# A Nanobody Interface on a DUF424 Domain Protein

The nanobody covers a surface made mostly of β-strands, bordered by loops and a short stretch of helix, on a DUF424 domain-containing protein from unclassified Candidatus Bathyarchaeota. Nonpolar, polar and charged side chains all contribute to this surface. Every structure and every change in binding described here is computed, and none is measured.

Target sequence: MSEVYLRTSKHGRDTLVAVCDAELLGQTLKGGRVPFKVSEEFYKGIPGNIEEAIEAMHHATICNLVGKRIVEAAIDKKLVHSKAVIYFGDTPHAQIVKL

Starting nanobody sequence: EVQLVESGGGLVQPGRSLTLSCAASGFTFSGSLLGWYRQAPGKQRELVAAIFARAANYADSVKGRFTISRDNAKNSIYLQMNSLRPEDTALYYCAKLPSGTADPGDDSFYEYWGQGTQVTVSS

Residues are numbered sequentially along each chain, without an antibody numbering scheme. All replacements are in the nanobody, and each variant is compared with the parent sequence, the best design up to that point.

In the starting model, the first complementarity-determining region (CDR1) makes a backbone hydrogen bond to target Gln95. CDR2 lies along target Lys83 and Ala84, while CDR3 reaches target His11, Phe42 and Ile62.

## CDR2 and the neighbouring loops

The first variant is F52R. In the parent sequence, Phe52 of CDR2 rests against target Ala84, Ile86, Ala94 and Gln95. The replacement is expected to hurt binding greatly. The variant has no reliably modelled position on the target, so its contacts are unknown. A likely cause is the cost of taking a charged group out of water and setting it on a largely nonpolar patch.

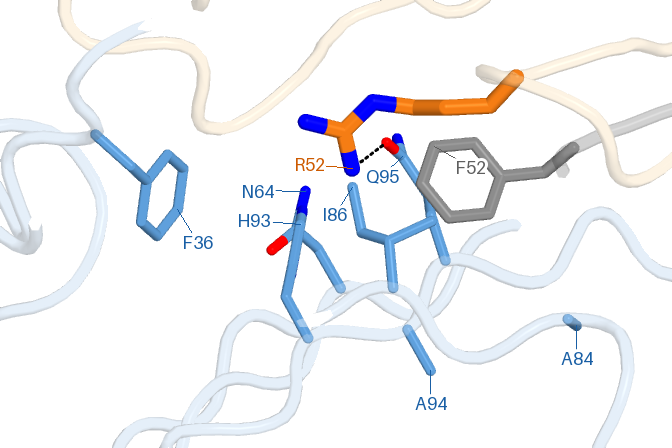
F52R is shown near target Ala84, Ile86, Ala94 and Gln95, with the old side chain in gray, the new one in orange and target residues in blue. Dashes in these pictures mark polar contacts in a single prediction; the description keeps to bonds found in a majority of the models.

A55I enlarges a CDR2 alanine that touches target Lys83 and Ala84. This is expected to hurt. Ile55 adds a contact with target His81, and binder Pro98 gains one with target Leu16, but the hydrogen bond between the backbones of binder Arg54 and target Lys83 is lost. Isoleucine branches close to the main chain, which may disturb that pairing.

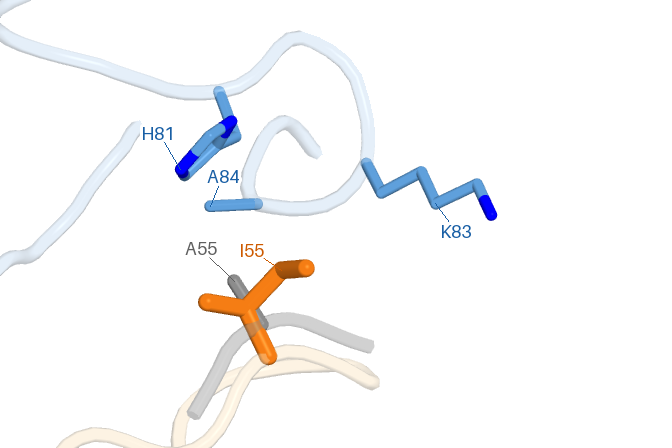
A55I is shown beside target His81, Lys83 and Ala84.

A53S+S99V+F109L involves both CDR2 and CDR3. Ala53 touches target Ala84, Ser99 grazes target Phe42, Asn64 and Gln95, and Phe109 lies against target His11, Glu41 and Phe42, with a backbone hydrogen bond to the histidine. Together the replacements are expected to hurt severely. No dependable complex emerges. Loss of the aromatic ring may contribute, but its effect cannot be separated from the other two changes.

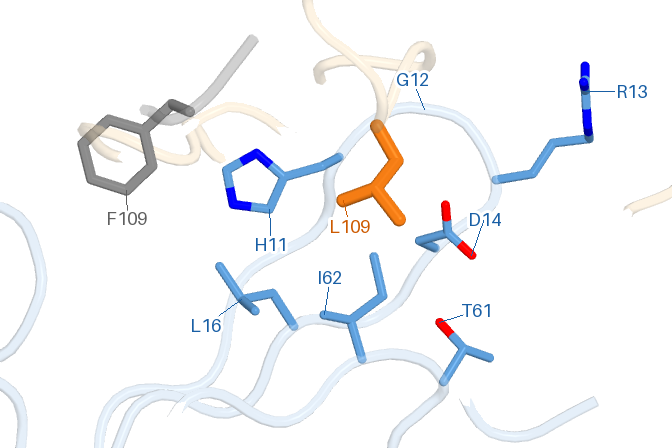
F109L, with the variant superimposed on the parent's pose, is shown near target His11, Leu16 and Ile62.

S30G+Y58W+L97I alters residues that make only glancing contact: Ser30 with target Arg33, Tyr58 with target Leu99, and Leu97 with target Ile62 and Val97. The expected effect is neutral, and the parent sequence stays. Ile97 settles against target Ile62, while Gly30 and Trp58 hardly engage the target. A larger ring presumably offers little when it remains at the margin.

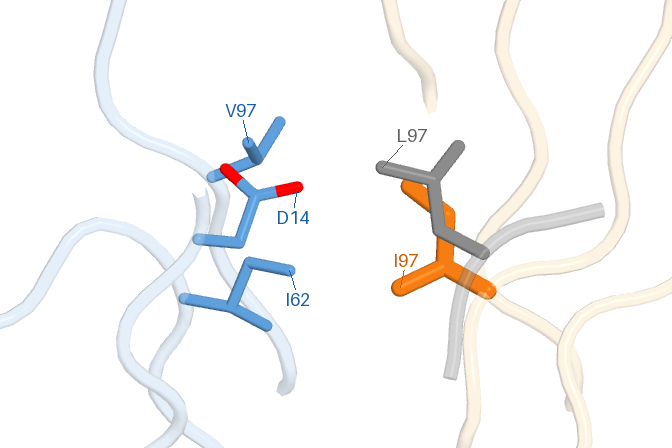
L97I is shown with target Asp14, Ile62 and Val97.

F52L puts an aliphatic side chain in place of the ring that covers target Ala84, Ile86, Ala94 and Gln95. It is expected to hurt greatly, and the nanobody cannot be placed with confidence. Since leucine is also nonpolar, hydrophobicity alone appears insufficient. The patch probably needs the size and flat face of phenylalanine.

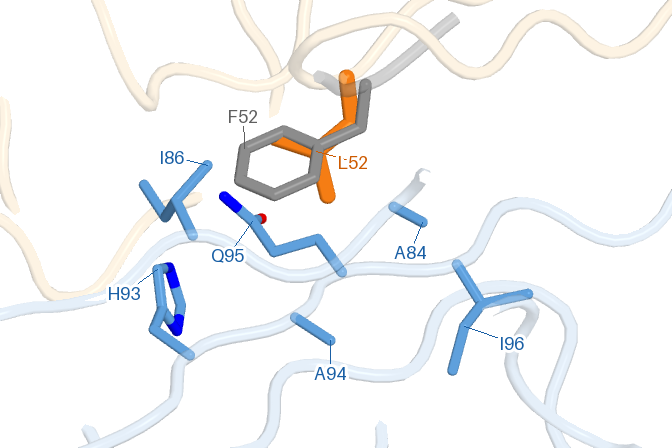
F52L is shown among target Ala84, Ile86, His93, Ala94 and Gln95.

In A50N+P98Y+S99N, the outgoing Ala50 touches target Val97, Pro98 touches target His11 and Ile62, and Ser99 lies loosely by target Phe42, Asn64 and Gln95. The combination is expected to hurt badly and yields no trustworthy pose. Proline restricts the backbone, so its removal could loosen CDR3, although either asparagine might also be responsible.

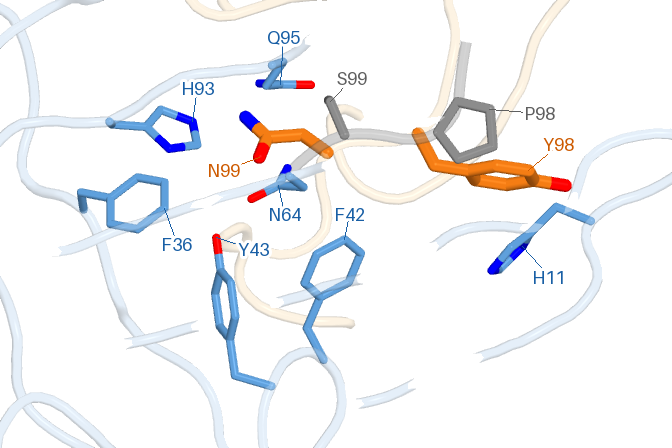
P98Y+S99N, with the variant superimposed on the parent's pose, is shown near target His11, Phe42, Asn64 and Gln95.

F52S+A55E replaces both the ring over target Ala84, Ile86, Ala94 and Gln95 and the alanine beside target Lys83 and Ala84. The pair is expected to hurt. Ser52 only brushes target Gln95, and Glu55 touches target Ala84 without forming a salt bridge to the adjacent lysine. Binder Arg54 and Asn57 lose their hydrogen bonds to the target backbone. New contacts, including a hydrogen bond from binder Tyr37 to target Asp14, apparently fail to compensate.

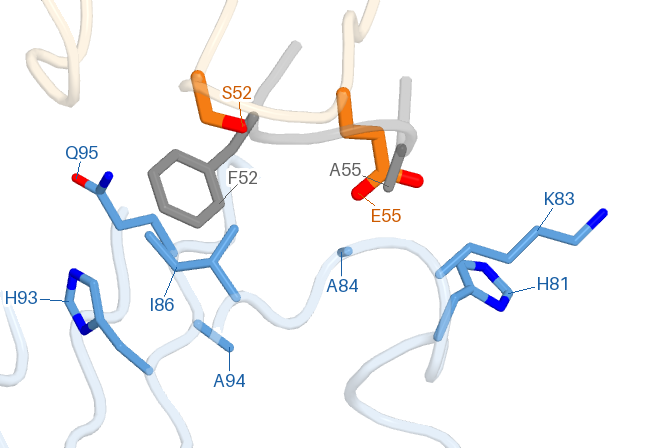
F52S+A55E is shown with target Lys83, Ala84, Ile86 and Gln95.

## CDR1 and the target loop around Arg33

S30D+G31F changes adjacent CDR1 residues. Ser30 grazes target Arg33, and Gly31 makes a backbone hydrogen bond to target Gln95. The pair is expected to help greatly, and this variant becomes the parent sequence. Asp30 forms a salt bridge with target Arg33. Phe31 keeps the backbone bond and adds contacts with target Val34, Pro35, Phe36, Ile86 and Phe88. Charge pairing and burial of nonpolar surface are both plausible sources of the gain, but their shares are unknown.

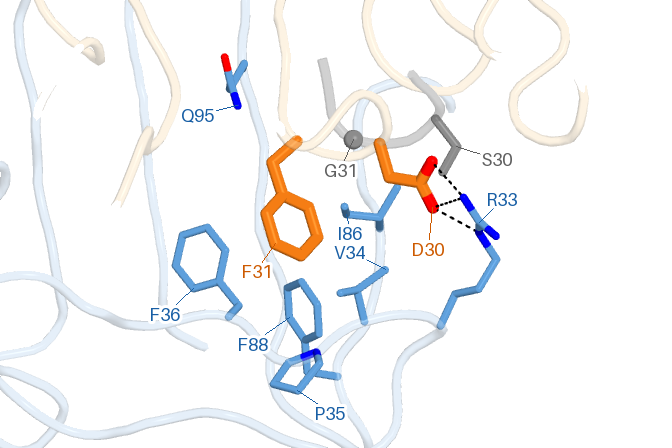
S30D+G31F is shown with target Arg33, Val34, Phe36, Ile86 and Phe88.

## CDR2 beside target Lys83

R54D reverses the charge of a residue that leans on target Lys83 and pairs with its backbone. Binding is expected to be essentially unchanged, and Arg54 is retained. Asp54 preserves both interactions and gains no salt bridge. The position seems to act chiefly through its main chain, which would explain the indifference to charge.

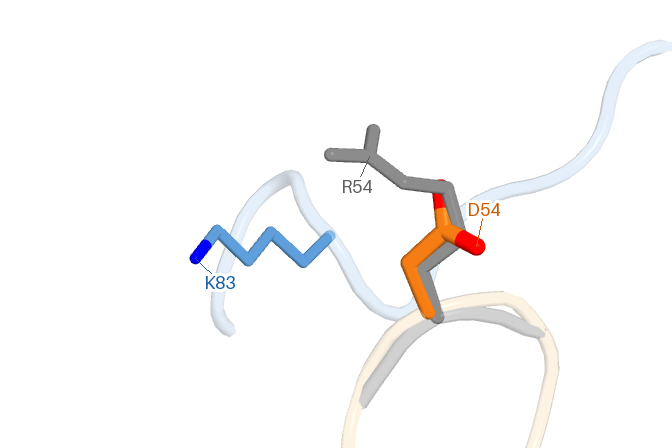
R54D is shown next to target Lys83.

R54Y+S108T replaces the same partner of target Lys83, along with a CDR3 serine that has no persistent target contact. This variant is expected to hurt greatly. Tyr54 keeps the arginine's interactions, Thr108 stays clear of the target, and binder Thr101 loses contact with target Phe36. These modest differences do not explain so large an effect.

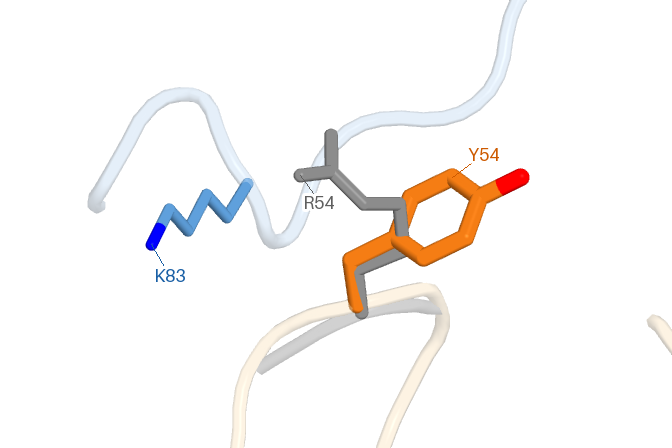
R54Y is shown beside target Lys83.

## The central strands and their borders

In S32V+L33D+S99N, the original Ser32 has no lasting contact, Leu33 rests on target Val97, and Ser99 skims target Phe42, Asn64 and Gln95. The set is expected to hurt severely. The nanobody adopts a different pose, with Asp33 hydrogen bonded to target His93 and Gln95, and Asn99 to the backbone of target Val97. Exchanging a nonpolar contact for a carboxylate may drive the shift, though no replacement is tested alone.

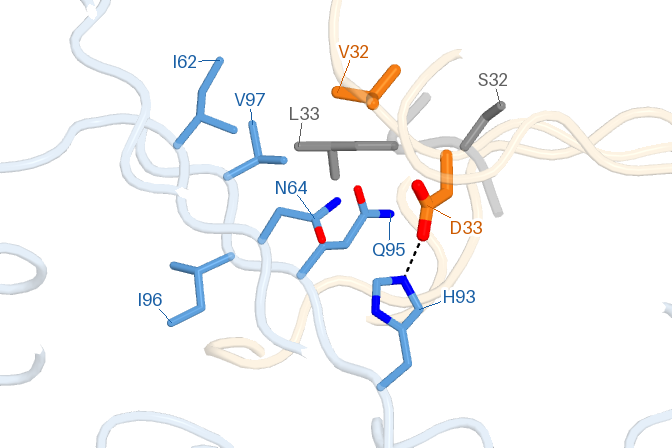
S32V+L33D is shown near target His93, Gln95 and Val97.

F31A+G100L shrinks one side chain and introduces another. Phe31 covers target Val34, Pro35, Phe36, Ile86 and Phe88, whereas Gly100 only approaches target Phe42, Asn64 and Gln95. The pair is expected neither to help nor to hurt, and is not carried forward. Ala31 keeps its backbone bond and its contact with target Phe36, while Leu100 meets target Phe36, Phe42 and Tyr43. Packing gained by CDR3 may offset packing lost by CDR1.

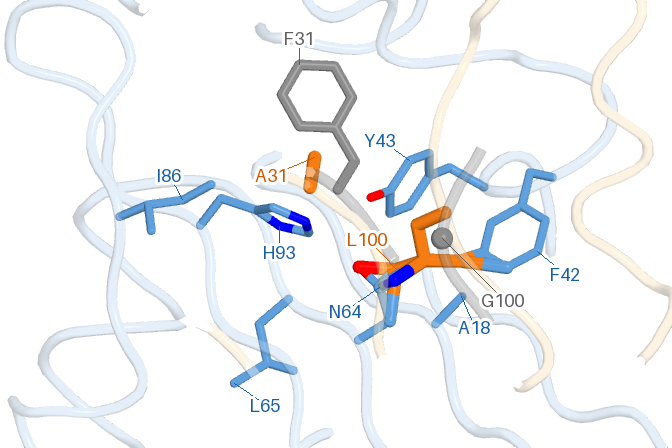
F31A+G100L is shown with target Phe42, Tyr43, Asn64 and Ile86.

A53W+A55W places two tryptophans in CDR2. Both alanines touch target Ala84, and in the current parent Ala55 also contacts target Lys83 and pairs with its backbone. These replacements are expected to hurt greatly. Trp53 reaches target Ile86 and Trp55 adds target His81, but position 55 loses its backbone bond, and CDR3 gives up contacts with target Val97 and Phe36. Two bulky rings together probably keep the loop from seating closely.

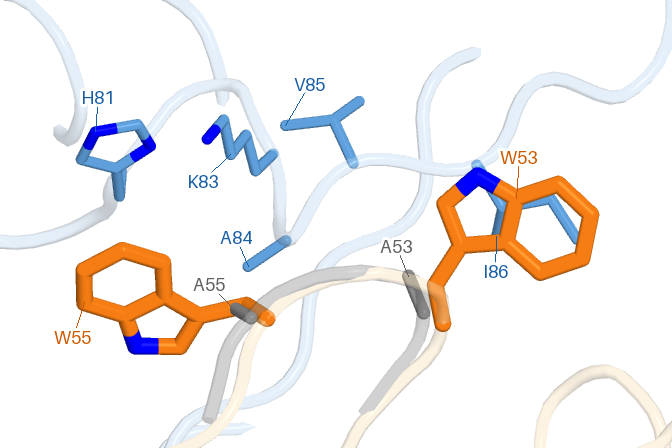
A53W+A55W is shown with target His81, Lys83, Ala84 and Ile86.

## The base of CDR3

E111L replaces a glutamate that makes no regular target contact in the parent sequence. It is expected to help, and Leu111 is carried forward. The leucine makes no regular contact either, so direct packing does not explain the gain. Glu111 lies near target Asp14 in the starting model, which suggests, tentatively, that removing its charge relieves repulsion.

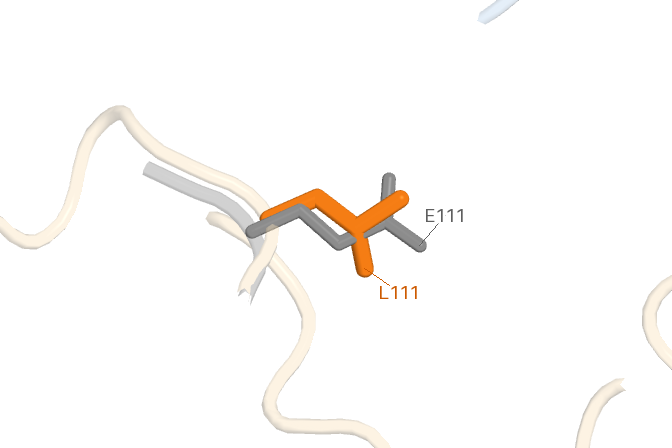
E111L is shown with no target residue close enough to draw.

## Contacts across the three loops

F31L+Y58S+S108G alters each CDR. Phe31 lies on target Val34, Pro35, Phe36, Ile86 and Phe88, Tyr58 grazes target Leu99, and Ser108 in this parent touches target Phe42. The combination is expected to help, and all three replacements enter the parent sequence. Leu31 retains target Val34, Phe36 and Phe88 and the backbone bond to target Gln95, while Ser58 and Gly108 make only faint contact. Binder Phe109 trades target Glu41 for target Leu16, and both it and binder Asn57 lose a hydrogen bond. The contacts give no clear reason for the gain, but suggest that position 31 need not be aromatic.

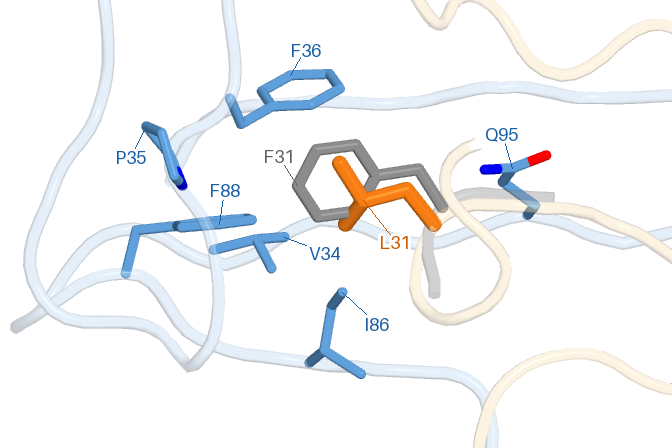
F31L is shown with target Val34, Phe36, Phe88 and Gln95.

In D30R+F52V+G108S, the outgoing Asp30 pairs with target Arg33, Phe52 covers target Ala84, Ile86, His93, Ala94 and Gln95, and Gly108 brushes target Phe42. The variant is expected to hurt badly. Arg30 puts a positive charge beside the target arginine, Val52 reaches only target Ala84 and Gln95, and Ser108 regains target Phe42. Binder Ser99 loses its backbone bonds to target Asn64 and Gln95. Repulsion and a poorly covered nonpolar patch are both likely contributors.

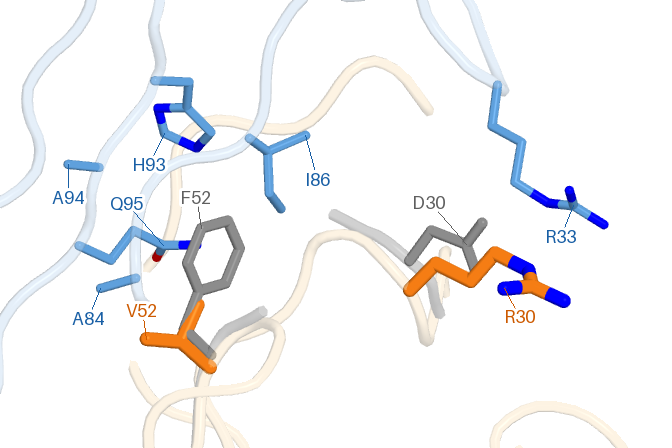
D30R+F52V is shown with target Arg33, Ala84, Ile86 and Gln95.

L31Y+R54Q+A55Y replaces the leucine on target Val34, Phe36 and Phe88 and the two residues paired with the backbone of target Lys83. No appreciable change is expected, so the parent sequence stands. Tyr31 keeps the leucine's contacts and adds hydrogen bonds to the backbone of target Arg33 and Val34, which may merely replace bonds to water. Gln54 and Tyr55 both preserve the backbone pairing, indicating that a large residue can fit at position 55 in this setting.

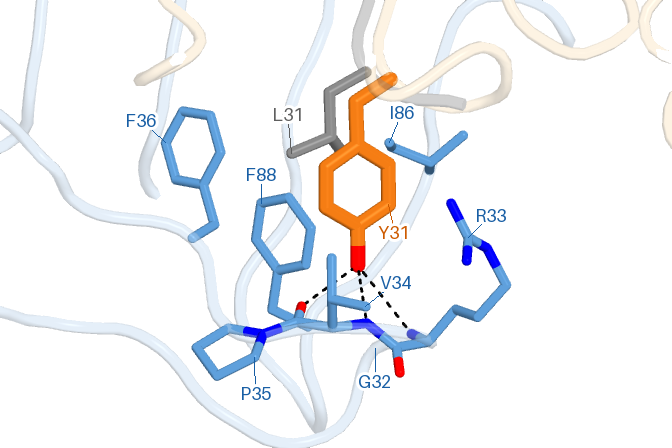
L31Y is shown with target Arg33, Val34, Phe36 and Phe88.

F52Q substitutes a polar amide for the ring on target Ala84, Ile86, His93, Ala94 and Gln95. It is expected to hurt greatly. Gln52 retains only target Gln95, and backbone bonds disappear between binder Ala55 and target Lys83 and between binder Ser99 and target Gln95. The ring therefore seems to position other parts of the nanobody as well as to bury surface.

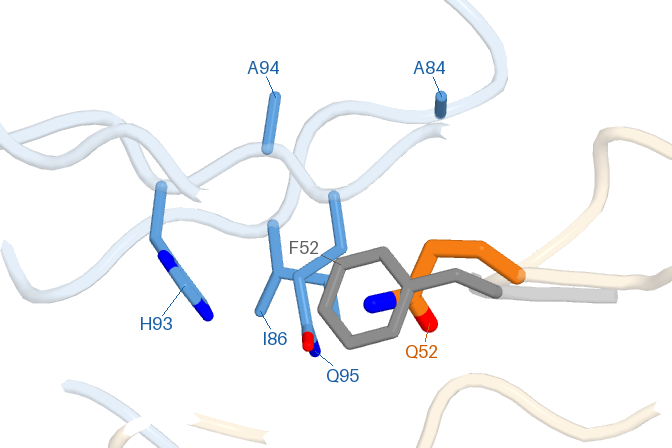
F52Q is shown among target Ala84, Ile86, His93, Ala94 and Gln95.

## The whole interface

The best design in the series carries S30D+G31L+Y58S+S108G+E111L. Its interface is modelled with confidence, and it is predicted to bind far better than the starting nanobody.

Final nanobody sequence: EVQLVESGGGLVQPGRSLTLSCAASGFTFDLSLLGWYRQAPGKQRELVAAIFARAANSADSVKGRFTISRDNAKNSIYLQMNSLRPEDTALYYCAKLPSGTADPGDDGFYLYWGQGTQVTVSS

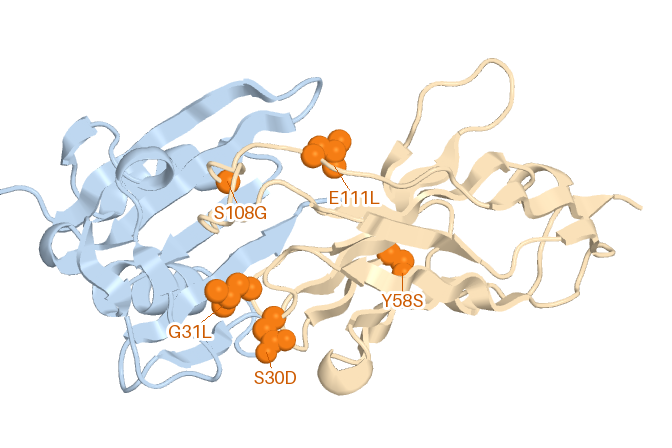
The final complex is shown with the target in pale blue, the nanobody in pale orange and the side chains that differ from the start as orange spheres.

The predictions most clearly favor phenylalanine at binder position 52, over target Ala84, Ile86 and His93 to Gln95. Every variant that replaces it is expected to hurt, even with leucine. In CDR1 they favor aspartate at position 30, opposite target Arg33, together with a sizeable hydrophobic or aromatic residue at position 31, against target Val34, Phe36 and Phe88.

Binder positions 54 and 55 accept several side chains, and the favored designs keep their backbone pairing with target Lys83. Those designs also retain binder Leu33, Pro98, Ser99 and Phe109, although these are changed only in combinations. At position 111, leucine is favored over glutamate despite having no direct partner.

The predictions disfavor isoleucine at position 55 and paired tryptophans at positions 53 and 55. With less certainty, they also argue against a positive charge facing target Arg33 and a carboxylate in place of the leucine on target Val97. On this surface, they favor covering the nonpolar patches with side chains that leave the CDR2 backbone pairing intact.